# A nanobody against a pyridoxamine 5'-phosphate oxidase family protein

Target, from Pseudomonadota (possibly one domain of the protein): MAKLTSQALEAWNNHDERMVLTTTSQDNAPNSIWVICAKLINDDQFVIANNAFSKTLQNINLGSRGSLLYIAPERESYQVKGTLEYHTDGPIYDDMKIWLDPKFPGKGALVLNIEEVYYGAEQVV

Starting nanobody: QVQLVETGGGLVQPGGSLRLSCTASGFISSNGLMTWYRQAPGKQRELVAVISLSSGFTNYTDSVRGRFTISRDNTKNMVYLQMNSLKPEDTAVYYCNVNSTSSWGQGTQVTVSS

Residues are numbered sequentially along each chain, without an antibody numbering scheme. The site combines the target's helical residues Trp12 to Asn14 and neighbouring His15, a strand and loop from Ala38 to Asp43, and a helix and loop from Asp95 to Pro102.

At the start, the nanobody's CDR1 lies against the target's Asn14, His15 and Glu17 and reaches Trp99. CDR2 and framework Leu47 cover target residues Ile98 to Pro102, while CDR3 meets the target's Leu40 and Asp43.

All structures and binding effects here, however plausible, are computed predictions and have not been measured. Each variant is built on and compared with the best design so far, called the reference.

## 1. N99I

With N99I in CDR3, predicted binding is greatly reduced. The binder's Asn99 only grazes the target's Trp12, Asn13, Lys39 and Leu40, and the variant has no reliable binding pose. Such light contacts do not explain the loss, though a branched, nonpolar side chain may fit poorly near these polar groups.

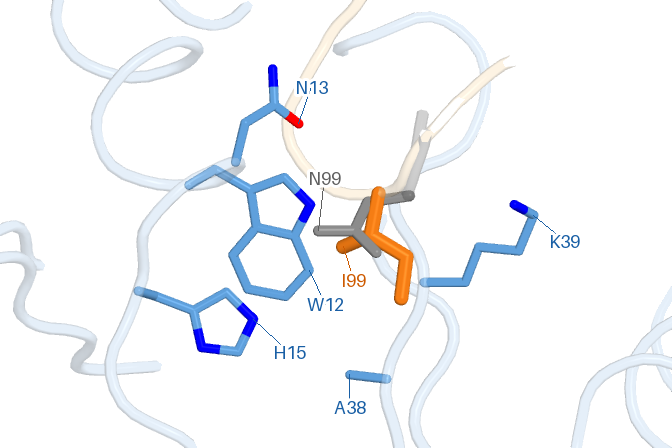
N99I overlaid on the reference pose near target Trp12, Asn13 and Lys39, with the old side chain gray, the new one orange and target residues blue. The close-ups each come from a single predicted structure, whose polar contacts are dashed; a bond that most other predictions lack is treated as absent in the text.

## 2. L33F/N59G

Pairing L33F in CDR1 with N59G in CDR2 improves predicted binding, and this variant becomes the reference. Leu33 touched the target's Trp99; the broader Phe33 ring lies against both Trp99 and Lys39. Gly59 gives up asparagine's packing and hydrogen bond with target Ile98, retaining only a faint touch.

Elsewhere, binder Leu47 gains contact with target Asp95 and binder Asn99 with target Asn13, while binder Asn31 leaves target Glu17. The interface may have resettled, but neither edit can be credited alone.

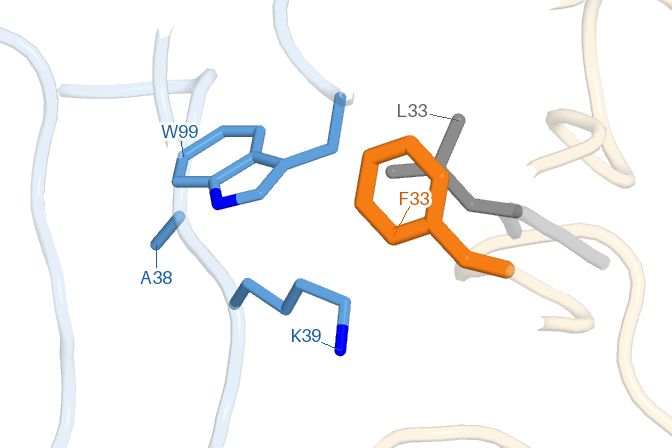
L33F beside target Ala38, Lys39 and Trp99.

## 3. G59A

Predicted binding is sharply reduced by G59A. Gly59 sits at the edge of the target's Ile98, and adding just a methyl group leaves the pose uncertain. The reference may need the close approach or backbone freedom that glycine allows, although the starting design did accommodate asparagine here.

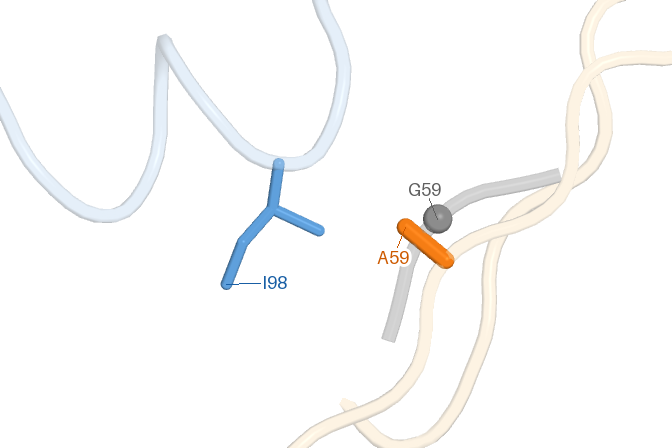
G59A beside target Ile98.

## 4. S100G

S100G in CDR3 improves predicted binding and is carried forward. Ser100 hydrogen-bonded to the target's Lys39 and the Leu40 backbone, rested against Leu40 and Ile41, and paired its backbone with that of Asn42. Gly100 keeps only the backbone pairing, now extended to Asp43. Binder Val50 also loses contact with target Ile98.

Removing the side chain probably lets the two main chains align more closely, which appears to outweigh the lost contacts.

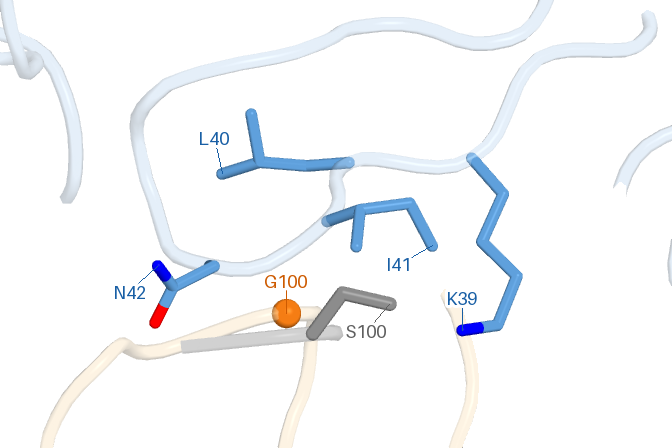
S100G beside target Lys39, Leu40, Ile41 and Asn42.

## 5. F57S

For F57S in CDR2, predicted binding is strongly reduced. The Phe57 ring spans the target's Trp99, Leu100, Asp101 and Pro102, whereas the serine variant cannot be placed with confidence. A small hydroxyl side chain presumably cannot replace the broad nonpolar face covering this loop.

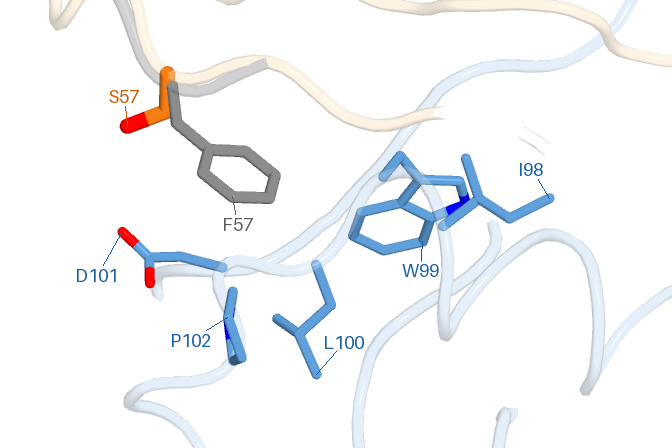
F57S overlaid on the reference pose near target Ile98 to Pro102.

## 6. F57V/S102Y

Together, F57V and S102Y reduce predicted binding by a wide margin, leaving no dependable pose. Valine is hydrophobic but lacks the reach of Phe57 across target Trp99 to Pro102. In CDR3, Ser102 nestles against the target's Asn42 and Asp43, hydrogen-bonding to Asp43 through both backbone and side chain, a geometry tyrosine is unlikely to reproduce. Either edit could be responsible.

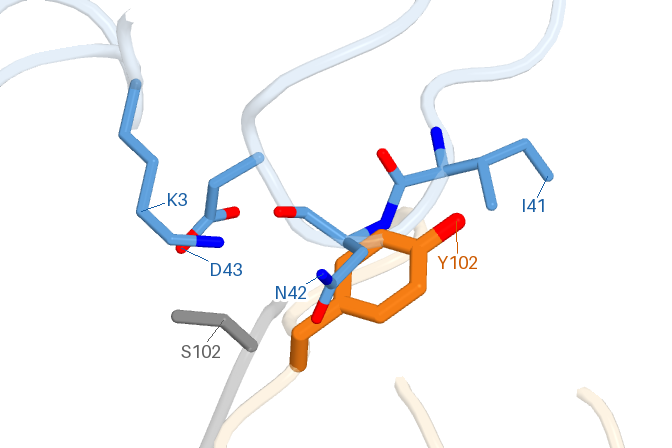
S102Y overlaid on the reference pose near target Lys3, Ile41, Asn42 and Asp43.

## 7. N99M/S102Q

The CDR3 pair N99M/S102Q leaves predicted binding much reduced and the pose unresolved. Methionine cannot supply the hydrogen bond that binder Asn99 now makes to target Asn13. Glutamine remains polar but may overshoot the target's Asp43, which Ser102 meets at short range. Their separate effects are unknown.

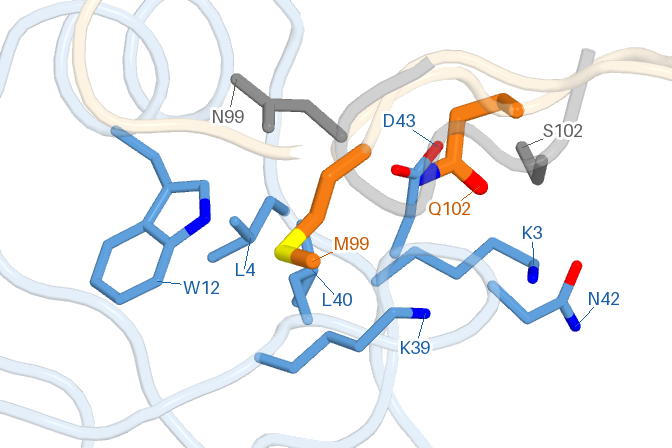
N99M/S102Q overlaid on the reference pose near target Trp12, Lys39, Leu40, Asn42 and Asp43.

## 8. N99Y

N99Y brings a large reduction in predicted binding. The binder's Asn99 hydrogen-bonds to target Asn13, while the tyrosine variant finds no convincing pose. Tyrosine can form hydrogen bonds too, but only at the far end of a bulky ring. Taken with the isoleucine and methionine variants, this suggests a need for a compact polar side chain.

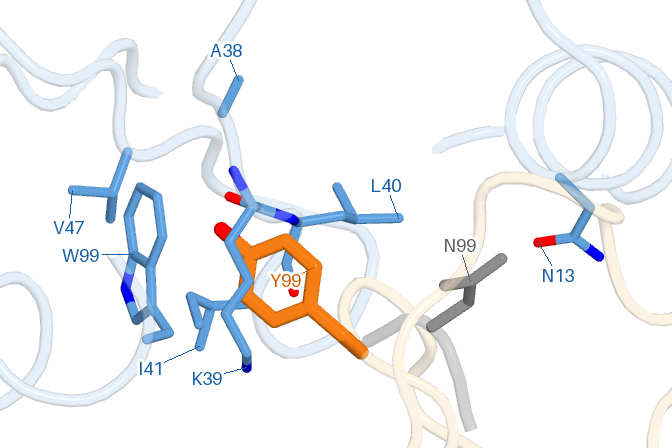
N99Y overlaid on the reference pose near target Asn13, Ala38 to Ile41 and Trp99.

## 9. N31T

Predicted binding is reduced with N31T in CDR1. Asn31 lies against the target's His15 and hydrogen-bonds to its backbone. Thr31 keeps the packing but bonds instead to the backbones of Trp12 and Asn13, and binder Val50 regains target Ile98. The new bonds apparently do not make up for the one to His15, which the shorter threonine may be unable to reach.

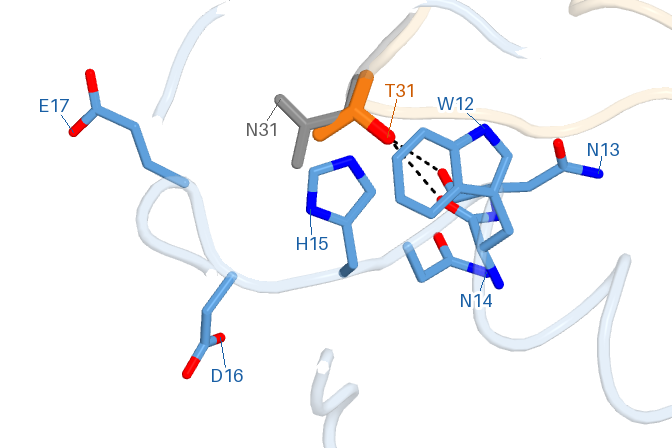
N31T beside target Trp12 to Glu17.

## 10. G59E/G100F

Combining G59E with G100F greatly reduces predicted binding, and no trustworthy pose emerges. Glutamate brings bulk and charge next to the target's nonpolar Ile98, where even alanine fares poorly. Phenylalanine adds a ring where Gly100 pairs with the backbone of target Asn42 and Asp43. Crowding is plausible at either position.

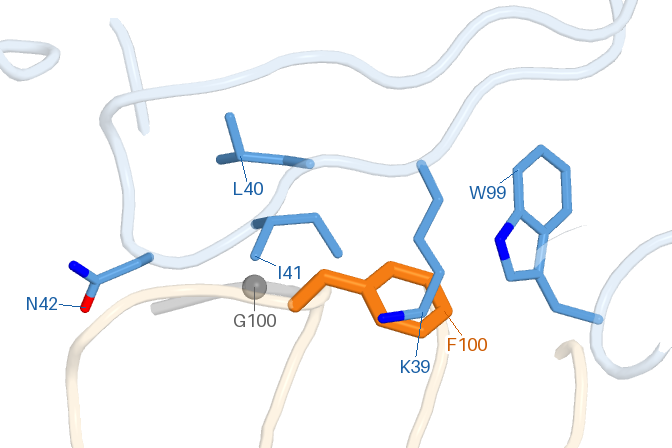
G100F overlaid on the reference pose near target Lys39 to Asn42 and Trp99.

## 11. V50M

After V50M in CDR2, predicted binding is severely reduced. Val50 rests against the target's Trp99, but the methionine variant has no well-defined pose. Both side chains are hydrophobic, so shape is the likelier cause: the longer one may not fit beside the indole ring.

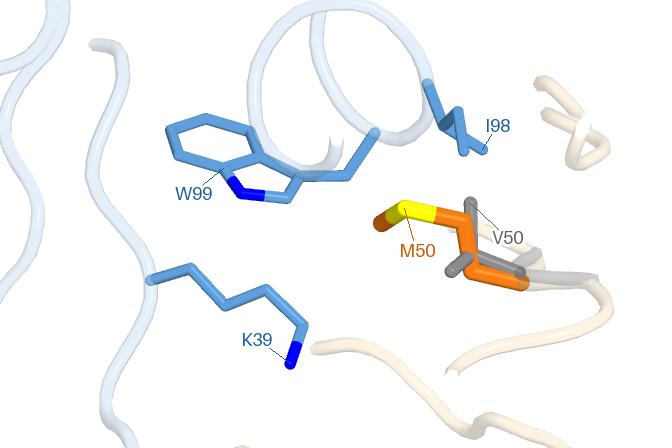
V50M overlaid on the reference pose near target Lys39, Ile98 and Trp99.

## 12. F57S/T101L

F57S/T101L again gives greatly reduced predicted binding, with the pose in doubt. The binder loses its aromatic cover over target Trp99 to Pro102, and leucine replaces a CDR3 threonine that only brushes target Asn42 and Asp43. F57S alone suffices for such a loss, so the variant shows only that Leu101 does not rescue it.

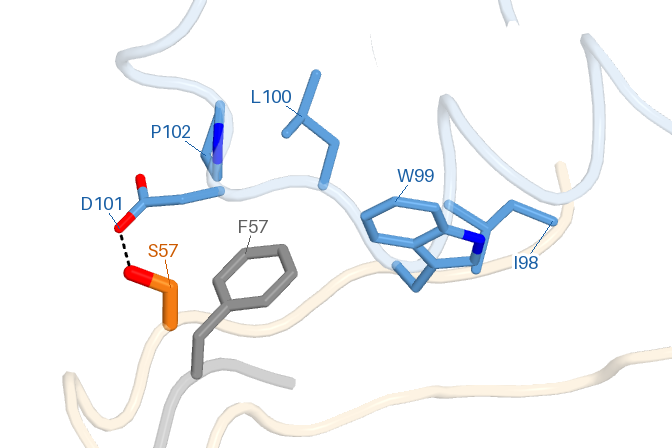
F57S beside target Ile98 to Pro102.

## 13. N31Y

N31Y reduces predicted binding. Tyr31 spreads across the target's His15, Asp16 and Glu17, and binder Val50 recovers its contact with target Ile98, but the hydrogen bond from Asn31 to the His15 backbone disappears. Threonine loses the same bond, which suggests that it is worth more than the added surface.

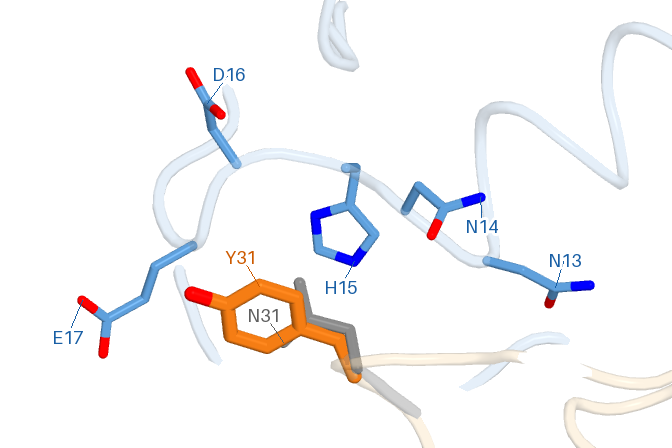
N31Y beside target Asn13 to Glu17.

## 14. F27L/T101S

With F27L in CDR1 and T101S in CDR3, predicted binding is essentially unchanged, and the reference stands. Phe27 only skims target Asn13, while Leu27 settles against target Glu10. Ser101, like threonine, makes glancing contact with the target's Asn42 and Asp43, and binder Val50 again meets target Ile98. Both edited positions seem peripheral, though opposing effects could cancel.

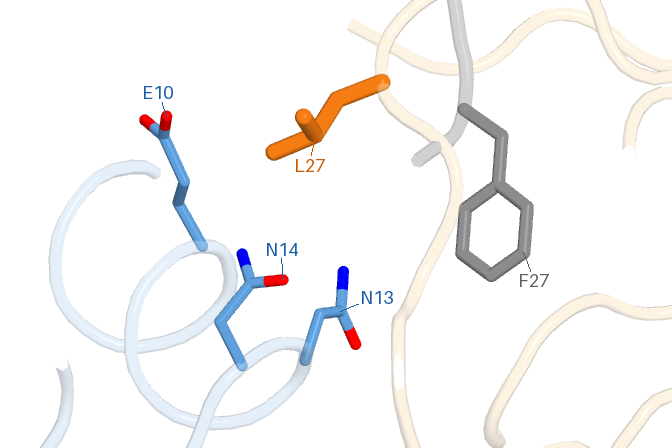
F27L beside target Glu10, Asn13 and Asn14.

## 15. G100Q

Under G100Q, predicted binding is heavily reduced and the binder's placement becomes unreliable. Gly100 engages the target's Asn42 and Asp43 purely through backbone hydrogen bonds, and a long side chain may obstruct that approach. Glycine outperforms both serine and glutamine, so polarity does not appear to compensate for bulk here.

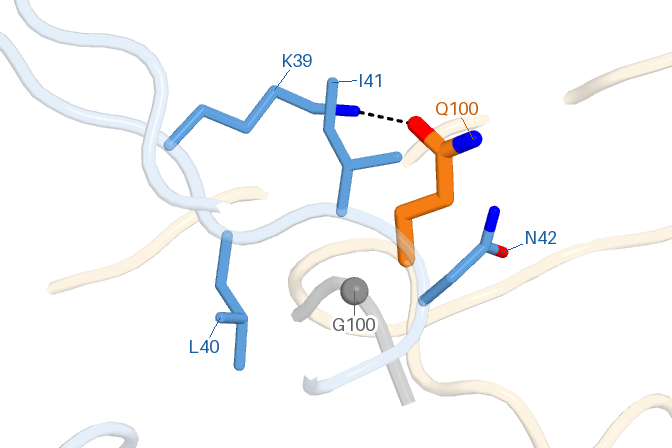
G100Q overlaid on the reference pose near target Lys39 to Asn42.

## 16. F33E

F33E leaves predicted binding about the same, so Phe33 stays. The ring contacted the target's Lys39 and Trp99; Glu33 loses Trp99 but lies along Lys39 and forms a salt bridge with it. Binder Val50 also regains target Ile98. Charge pairing seems to be a roughly even trade for aromatic packing.

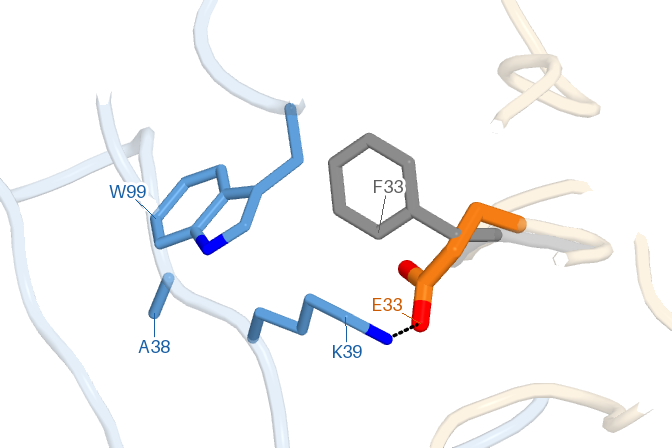
F33E beside target Ala38, Lys39 and Trp99.

## 17. S29A

Predicted binding is improved by S29A in CDR1, which joins the reference. Ser29 rested against the target's Asn13 and hydrogen-bonded to its backbone, whereas Ala29 keeps only the packing. The contacts do not explain the gain. One possibility is that the bond did not repay the cost of stripping water from the hydroxyl.

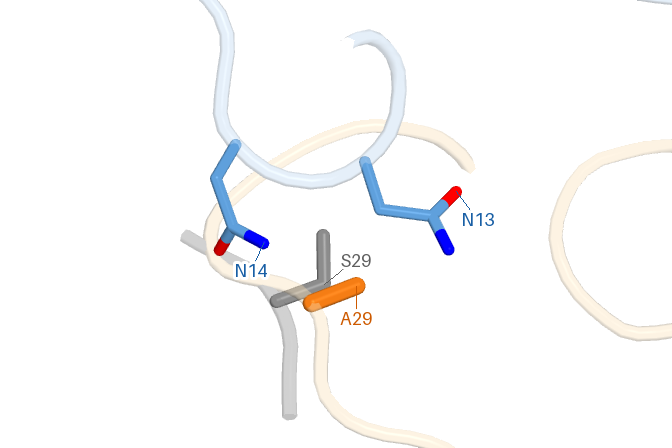
S29A beside target Asn13 and Asn14.

## 18. F27Y/F33W

Enlarging both CDR1 rings with F27Y/F33W greatly reduces predicted binding. Phe27 made marginal contact with target Asn13, and Tyr27 makes no consistent contact at all. Trp33 meets the target's Lys39 and Trp99 just as phenylalanine did, but binder Asn31 loses its backbone hydrogen bond with target Asn13. The larger rings may displace the loop, though neither can be singled out.

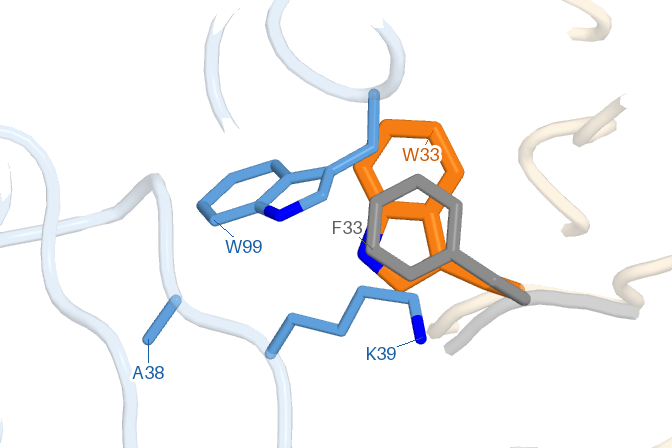
F33W beside target Ala38, Lys39 and Trp99.

## What the predictions favor

The best design is variant 17, carrying S29A/L33F/N59G/S100G. Its predicted binding is greatly improved over the start, and its interface is modelled with confidence.

Final nanobody: QVQLVETGGGLVQPGGSLRLSCTASGFIASNGFMTWYRQAPGKQRELVAVISLSSGFTGYTDSVRGRFTISRDNTKNMVYLQMNSLKPEDTAVYYCNVNGTSSWGQGTQVTVSS

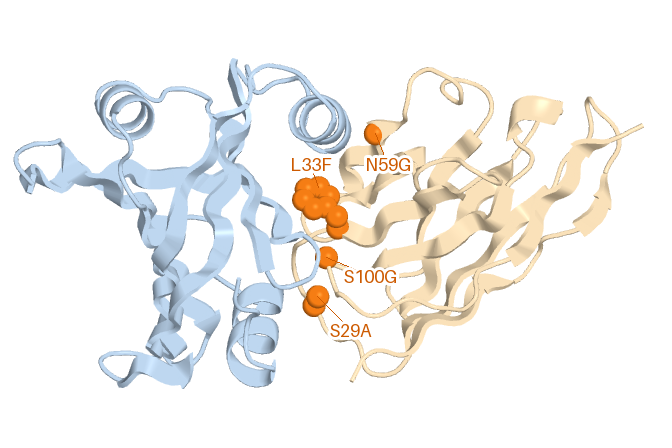
The final complex, with the target pale blue, the binder pale orange and side chains that differ from the start as orange spheres.

Around the target's Ile98 and Trp99, the predictions favor well-fitted hydrophobic side chains. The binder's Phe57 covers Trp99 to Pro102, compact Val50 rests against Trp99, and Leu47 meets Asp95 and Ile98. Binder position 33 can either bridge the target's Lys39 and Trp99 with phenylalanine or pair with Lys39 through glutamate.

At the target's Asn13 to His15, they favor small side chains and well-placed hydrogen bonds. The binder's Ala29 supplies packing, Ser30 bonds to Asn13 and Asn14, Asn31 to the Asn13 and His15 backbones, and Asn99 to Asn13. At the target's Asn42 and Asp43, the preference is for close backbone pairing through binder Gly100, with Ser102 bonding to Asp43, although that serine is never changed alone.

The changes to avoid are adding side chains at the binder's Gly59 or Gly100, shrinking Phe57, lengthening Val50, replacing Asn31 or Asn99 with residues that cannot keep their hydrogen bonds, and enlarging the rings at 27 and 33 together. In these models, a close fit counts for more than additional contact.